# Side-chain swaps in a nanobody against a mitochondrial acyl carrier protein

The starting design was a 125-residue nanobody set against an acidic face of the mitochondrial acyl carrier protein from Dictyostelia.

Target: MIRNTFKLVSNIAVRPAFSSTFVRQPIVASSMMVRNYGSISEKEITDRVIGVVSQYDKVSGKTVTPTTTFKELGLDSLDSADILVAVEEEFGIEIPDEEADKITSCAETISYLRKTPTAK

Starting nanobody: QVQLQESGGGLVQPGGSLRLSCAASGFTVSDYAMSWVRQAPGEGREWVSYIRPRGGTTYYADSVKGRFTIARDNVKNTLYLLMDSLKSDDTAVYYCARSKSRRGRRSFRENVAVWGQGTQVTVSS

Predicted starting complex, target first:
């Protein structure tokens, strides 16, 4: 009995992997289902961003590249906000206001999305 | 019943100011993206200002930036457009618009669910 208890105490199997328990971690790890959704490649992100920007009415007929700025496309801040709302829809995310204020180009949009694990 | 009612339009001299109001009923204005849109005679619709839900980051068309201010009064459940330094080019019917969803997942121009009846602004030259 006591020996078995010690072995039970060594429920090292619980060794929670360590670490994890808190799961804390594990609960956080469940949240990590994001990996399945956030594994899109930089090329796919780039292509989809260019697609969204190119479909914008005021951009029609203009060349859009991964480094094109919204200003180069003749877009004002209202147009940029509108495009970023369309990007949110395309990737199934919500861009916080303070991040949206910093985004003024395709490159910055792509950079944000690369760092966003919930992007689909 | 979701409704938007604009008021405060009128005739004003160039360089003058107006304050447009958009009283909302049937929903809370802070829960939705809201816009001011204008239409001059014979022209298409022009979005002039947009405000995000809640904290309310604001955006403006270049044609009005620095002259117009969009604001929200959550106590009165009312959206405002303060227009300063008015020009003849600002003559239009001004509409208040609400998004289809609380988060505005589509572009806000494609995501309008409710329009007001409009209020006429005329800037005499």
């Amino acid at each position: 009995m006591i020996r078995n208890t010690f072995k039970l105490v060594s429920n090292i199997a619980v060794r929670p992997a360590f670490s994890s328990t808190f799961v804390r971690q594990p609960i956080v790890a469940s949240s990590m289902m994001v990996r399945n959704y956030g594994s899109i490649s930089e090329k796919e992100i780039t292509d989809r961003v260019i697609g969204v920007v190119s479909q914008y009415d005021k951009v029609s007929g203009k060349t859009v590249t991964p480094t094109t700025t919204f200003k180069e496309l003749g877009l004002d801040s209202l147009d940029s906000a509108d495009i970023l709302v369309a990007v949110e829809e395309e990737f199934g995310i919500e861009i916080p206001d303070e991040e949206a204020d910093k985004i003024t180009s395709c490159a910055e949009t792509i950079s944000y999305l690369r760092k966003t694990p919930t992007a689909k | 019943q979701v409704q938007l009612q604009e008021s405060g339009g009128g005739l004003v001299q160039p360089g003058g100011s107006l304050r447009l109001s958009c009283a909302a009923s049937g929903f809370t204005v802070s829960d939705y993206a809201m816009s001011w849109v204008r239409q001059a005679p014979g022209e298409g619709r022009e979005w002039v200002s947009y405000i995000r839900p809640r904290g309310g980051t604001t955006y403006y068309a270049d044609s009005v930036k620095g002259r117009f201010t969009i604001a929200r009064d959550n106590v009165k459940n009312t959206l405002y457009l303060l227009m300063d330094s008015l020009k003849s080019d600002d003559t239009a019917v001004y509409y208040c618009a609400r998004s289809k969803s609380r988060r505005g997942r589509r572009s806000f121009r494609e995501n309008v669910a409710v329009w007001g009846q409009g209020t006429q602004v005329t800037v005499s030259s």

Numbering is sequential along each chain and follows no antibody scheme. Every verdict on binding came from evaluating a modelled interface, so structures and outcomes alike were computed, not measured.

In CDR2, R52 and T57 met target D97, while Y59 lay against target L78 and A81. In CDR3, S107, F108 and R109 converged on target D82. Framework residues Y60 and D62 added backbone hydrogen bonds to target S77 and D76, respectively. This design served as the current lead until a mutant outranked it.

## F108→K

The CDR3 swap F108→K ranked lower than the starting design. Phenylalanine had rested against target L78, A81 and D82, with its backbone hydrogen-bonded to D82. The mutant could not be placed reliably, but a charged amine probably suited the nonpolar leucine and alanine poorly.

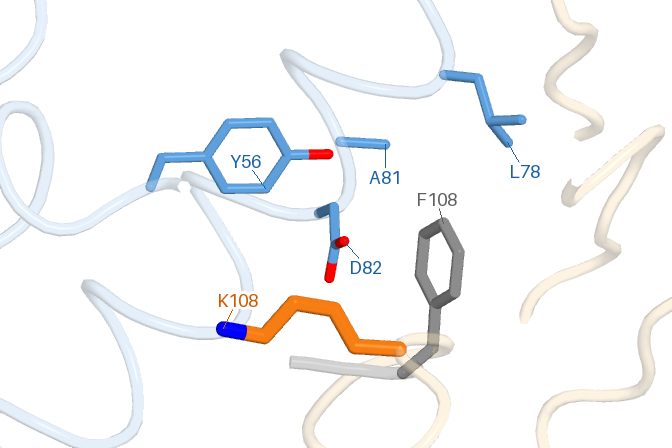
F108→K on the earlier pose, with the old side chain gray, the new one orange and target Y56, L78, A81 and D82 blue. Each close-up shows one of several predicted models, with close polar atoms joined by dashes; the text follows the consensus of the predictions, so the two can differ.

## F108→N

Predicted affinity also decreased with F108→N, whose binding mode was uncertain. Short, polar asparagine presumably could not cover target L78 and A81 as the ring had.

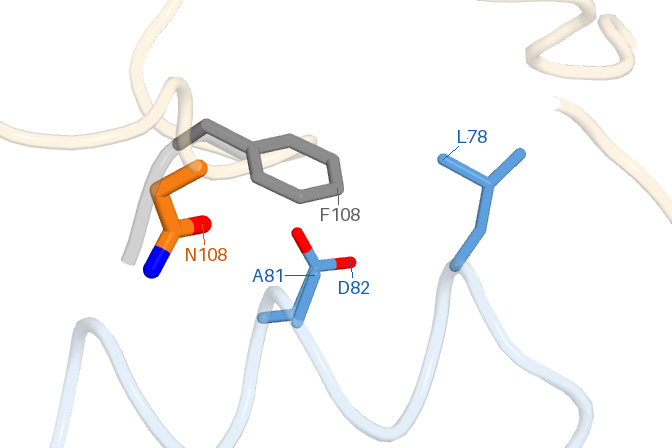
F108→N beside target L78, A81 and D82.

## R109→F

R109→F was predicted to diminish binding. The CDR3 arginine had formed salt bridges with target D79 and D82 and a hydrogen bond to target Y56. No dependable pose emerged for the mutant. A phenyl ring can make none of these bonds, which likely mattered more than relieving repulsion from nearby target K58.

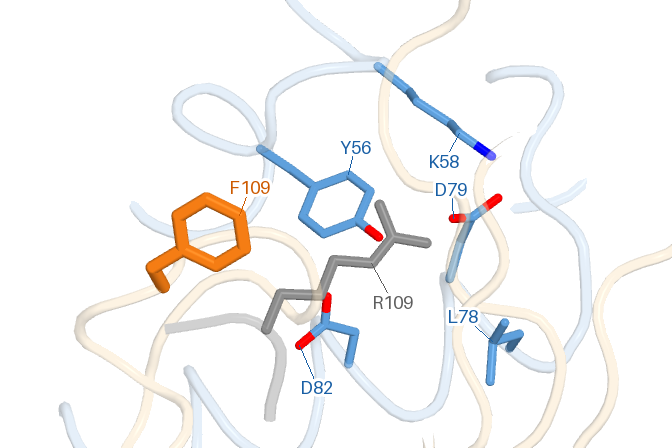
R109→F on the earlier pose, with target Y56, K58, D79 and D82.

## S107→R

The S107→R mutant ranked lower. This CDR3 serine had sat against target D82 and hydrogen-bonded to it. Arginine offered a complementary charge but may have been too bulky, although the model was too uncertain to show a clash.

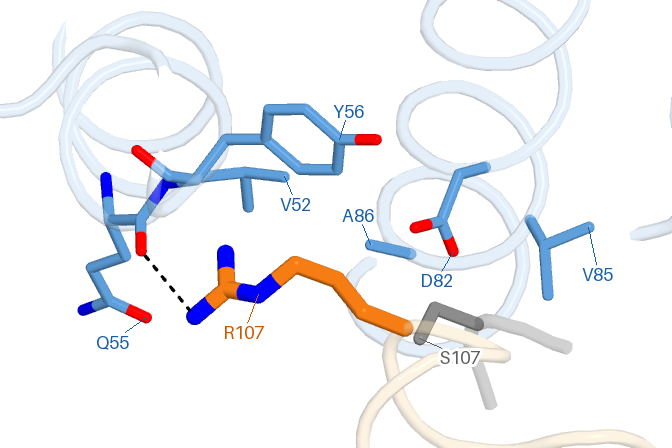
S107→R among target Y56, D82, V85 and A86.

## F108→M

With F108→M, predicted affinity decreased and the complex was poorly defined. Methionine kept the position nonpolar, suggesting that hydrophobicity alone could not replace a rigid ring against target L78, A81 and D82.

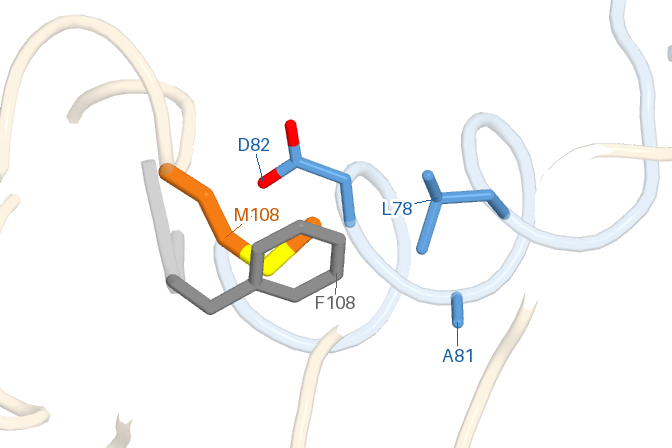
F108→M with target L78, A81 and D82.

## F108→L

F108→L likewise ranked below the current lead and gave no trustworthy pose. Leucine is hydrophobic, but smaller and branched. Together, the swaps at this position suggested that the target surface favored phenylalanine's broad, flat face.

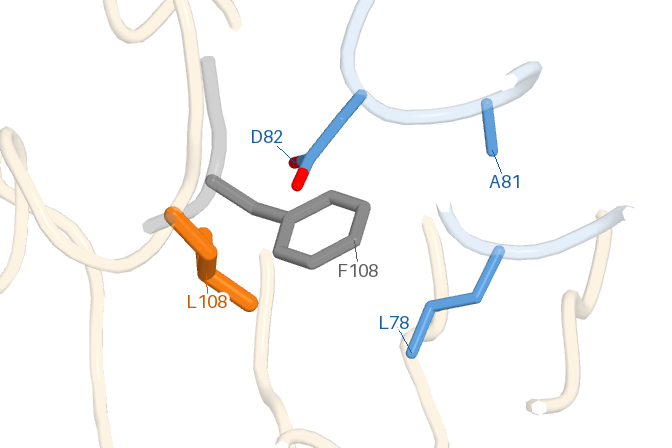
F108→L facing target L78, A81 and D82.

## R52→G

Removing a CDR2 side chain through R52→G was predicted to diminish binding. Arginine had made salt bridges to target E88 and D97 and a hydrogen bond to the backbone of target I95. The mutant's placement was unresolved, but glycine's inability to supply these bonds was the likely cause.

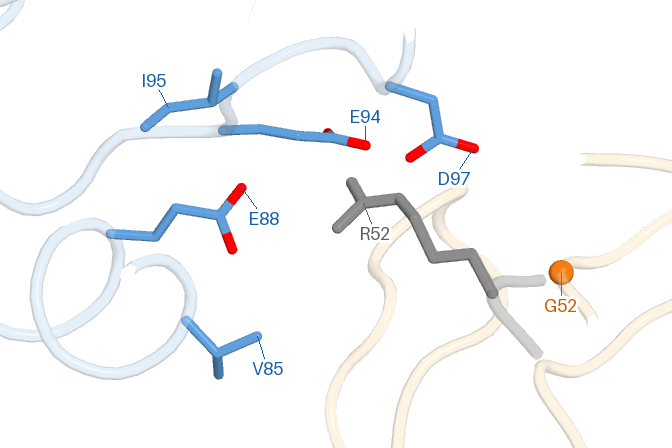
R52→G near target E88, I95 and D97.

## R52→S

R52→S ranked lower too, again without a reliable geometry. Serine can donate a hydrogen bond, but it apparently lacked the reach and positive charge needed between target E88 and D97.

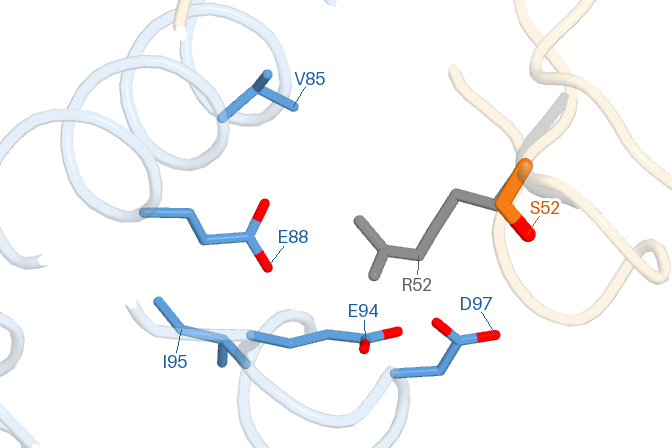
R52→S on the earlier pose, with target E88, I95 and D97.

## S107→I

Predicted affinity decreased for S107→I, and its contacts could not be assigned. Isoleucine has no hydroxyl to offer target D82. Since both a charged and a nonpolar larger residue had fared worse, the position seemed to prefer a small hydrogen-bond donor.

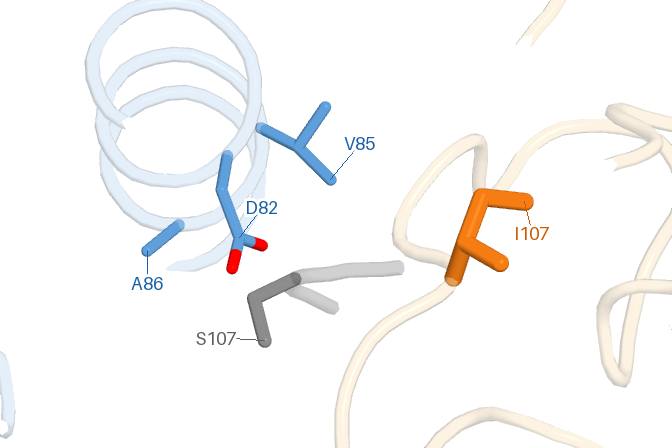
S107→I on the earlier pose, with target D82, V85 and A86.

## T57→N

The CDR2 swap T57→N was predicted to boost binding, and this mutant became the current lead. Threonine had touched and hydrogen-bonded to target D97. Asparagine stayed against D97, engaged it through hydrogen bonds involving backbone atoms, and added a hydrogen bond to target D101. Its longer reach plausibly allowed this wider network. Elsewhere, binder F108 gained contact with target V85, while binder R106 lost a backbone hydrogen bond to target E89.

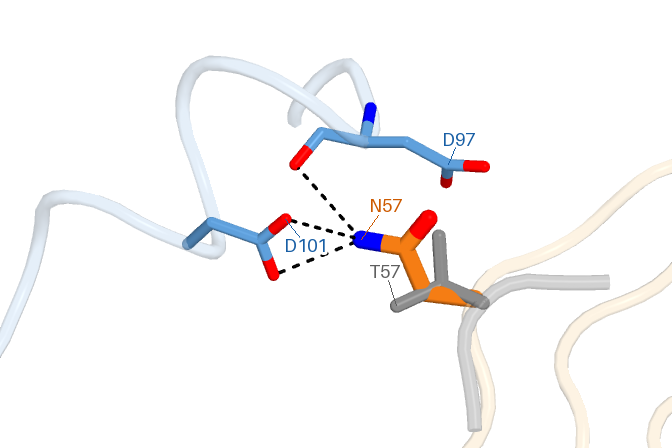
T57→N beside target D97 and D101.

## Y50→I

Y50→I ranked far lower than the current lead and left the binding mode in doubt. The CDR2 tyrosine had only grazed target L78 and V85, so its contacts did not explain so large a loss. Its ring may have supported neighboring binder residues.

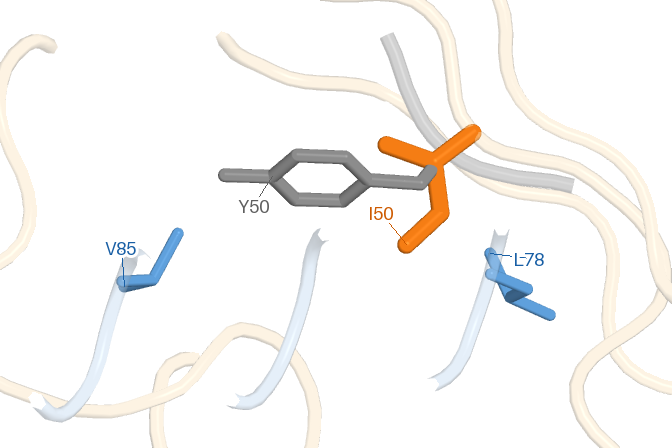
Y50→I with target L78 and V85.

## N57→K

N57→K decreased predicted affinity, so asparagine was retained. Lysine lay against target D101 and formed a salt bridge with it, but gave up asparagine's contacts with target D97. Binder F108 also lost touch with target V85. The new charge pair apparently did not repay these losses.

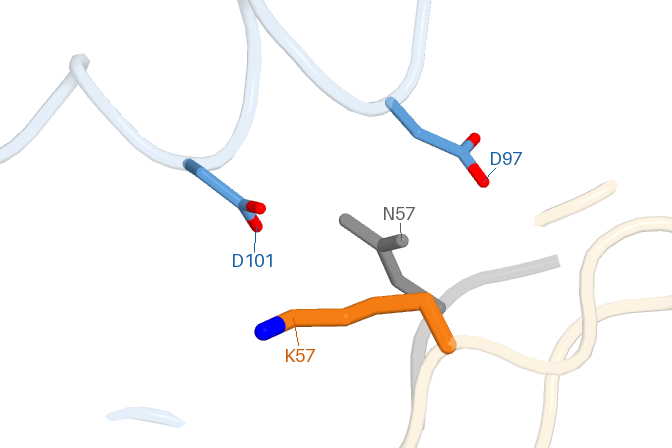
N57→K near target D97 and D101.

## S99→H

The CDR3 mutant S99→H ranked higher and became the current lead, now T57→N/S99→H. Neither serine nor histidine contacted the target consistently, but binder R103 settled against target V85. The benefit may have come indirectly, through loop shape.

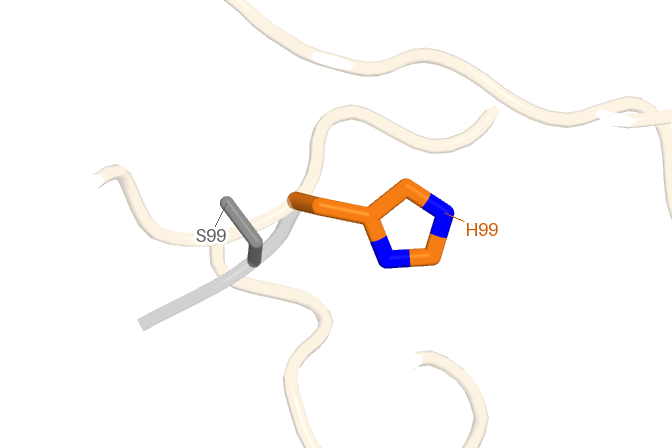
S99→H, with no target residue near enough to draw.

## S101→D

Predicted affinity was essentially unchanged by S101→D, which was not carried forward. This CDR3 position made no lasting target contact before or after. Binder G104 gained a backbone hydrogen bond to target E89 as binder R103 left target V85, changes that may have offset each other.

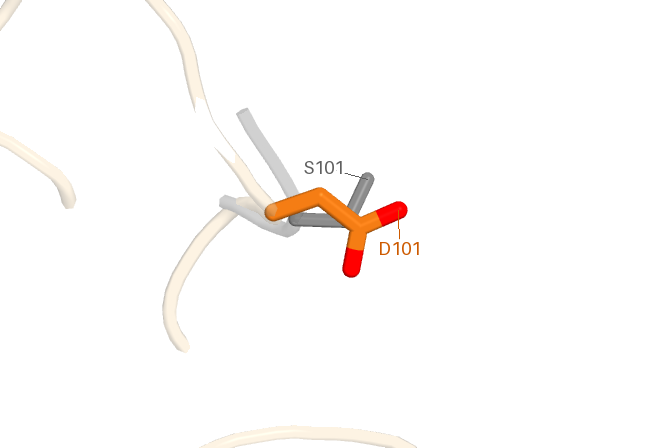
S101→D, with the old binder laid onto the new pose and no target residue in range.

## G55→E

G55→E was predicted to diminish binding sharply. The CDR2 glycine had only brushed target D97, whereas glutamate pressed against it. Bringing like charges together was a plausible cause, as was losing glycine's backbone flexibility.

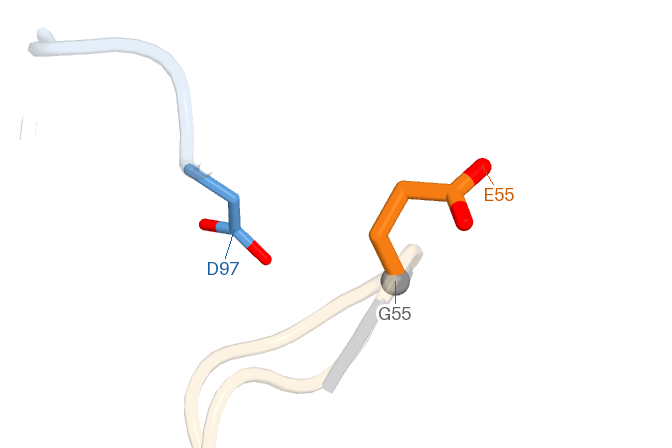
G55→E beside target D97, with the old binder laid onto the new pose.

## G104→R

A large decrease in predicted affinity followed G104→R in CDR3. Glycine had made only glancing contact with target E89, and arginine hydrogen-bonded to it through the backbone without forming a salt bridge. These contacts did not account for the drop; the loop may have needed glycine's small size or flexibility.

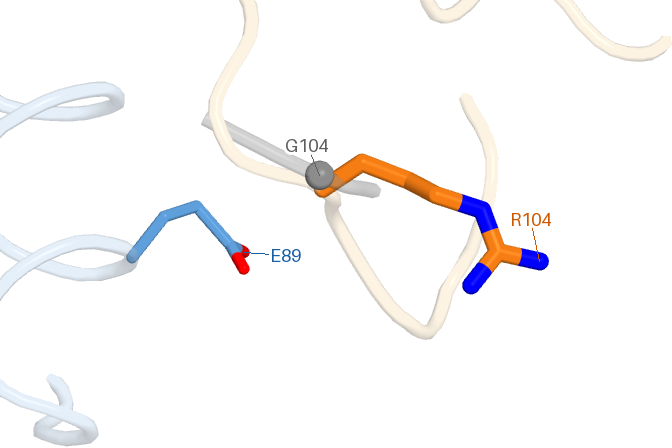
G104→R next to target E89.

## K100→S

K100→S increased predicted affinity and was kept. Neither residue engaged the target steadily, but other CDR3 contacts shifted. Binder G104 gained a backbone hydrogen bond to target E89, binder R106 came to rest on target E89 and E90, and binder R103 lost contact with target V85. The smaller side chain may have let the loop settle differently.

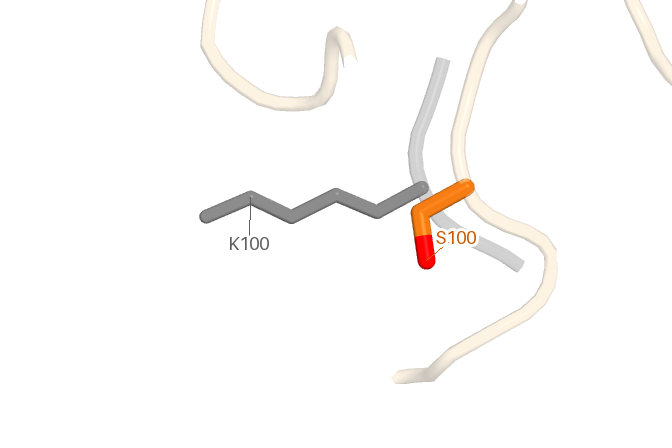
K100→S, with no target residue close enough to show.

## T57→N/S99→H/K100→S

The best design overall carried T57→N/S99→H/K100→S. It ranked far higher than the start, and its interface was predicted with confidence.

Final nanobody: QVQLQESGGGLVQPGGSLRLSCAASGFTVSDYAMSWVRQAPGEGREWVSYIRPRGGNTYYADSVKGRFTIARDNVKNTLYLLMDSLKSDDTAVYYCARHSSRRGRRSFRENVAVWGQGTQVTVSS

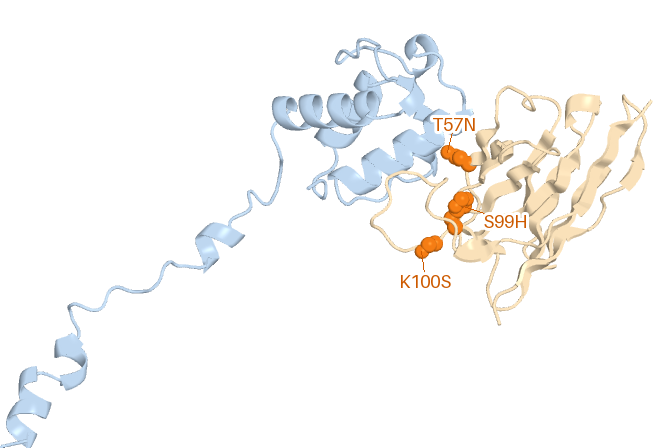
The final complex, with the target pale blue, the binder pale orange and the T57→N/S99→H/K100→S side chains as orange spheres.

## What the target asked of a binder

The predictions favored positive charge at specific sites: binder R52 against target E88 and D97, and binder R109 against target D79 and D82. Binder R106, never swapped, also paired with target E90 in the final model. Around target D82 and the adjoining nonpolar patch, the preferred binder residues were a small hydrogen-bond donor at 107 and an aromatic ring at 108. At binder position 57, a neutral amide spanning target D97 and D101 did best.

The predictions also favored keeping binder Y50, which finally lay against target A81, and the glycines at 55 and 104. Histidine at 99 and serine at 100 helped, probably by shaping CDR3. The swaps to avoid were those that removed the arginines at 52 or 109, replaced the rings at 50 or 108, enlarged 107, or set an acid beside target D97. Acidic as this surface was, every swap that introduced a lysine or arginine ranked lower.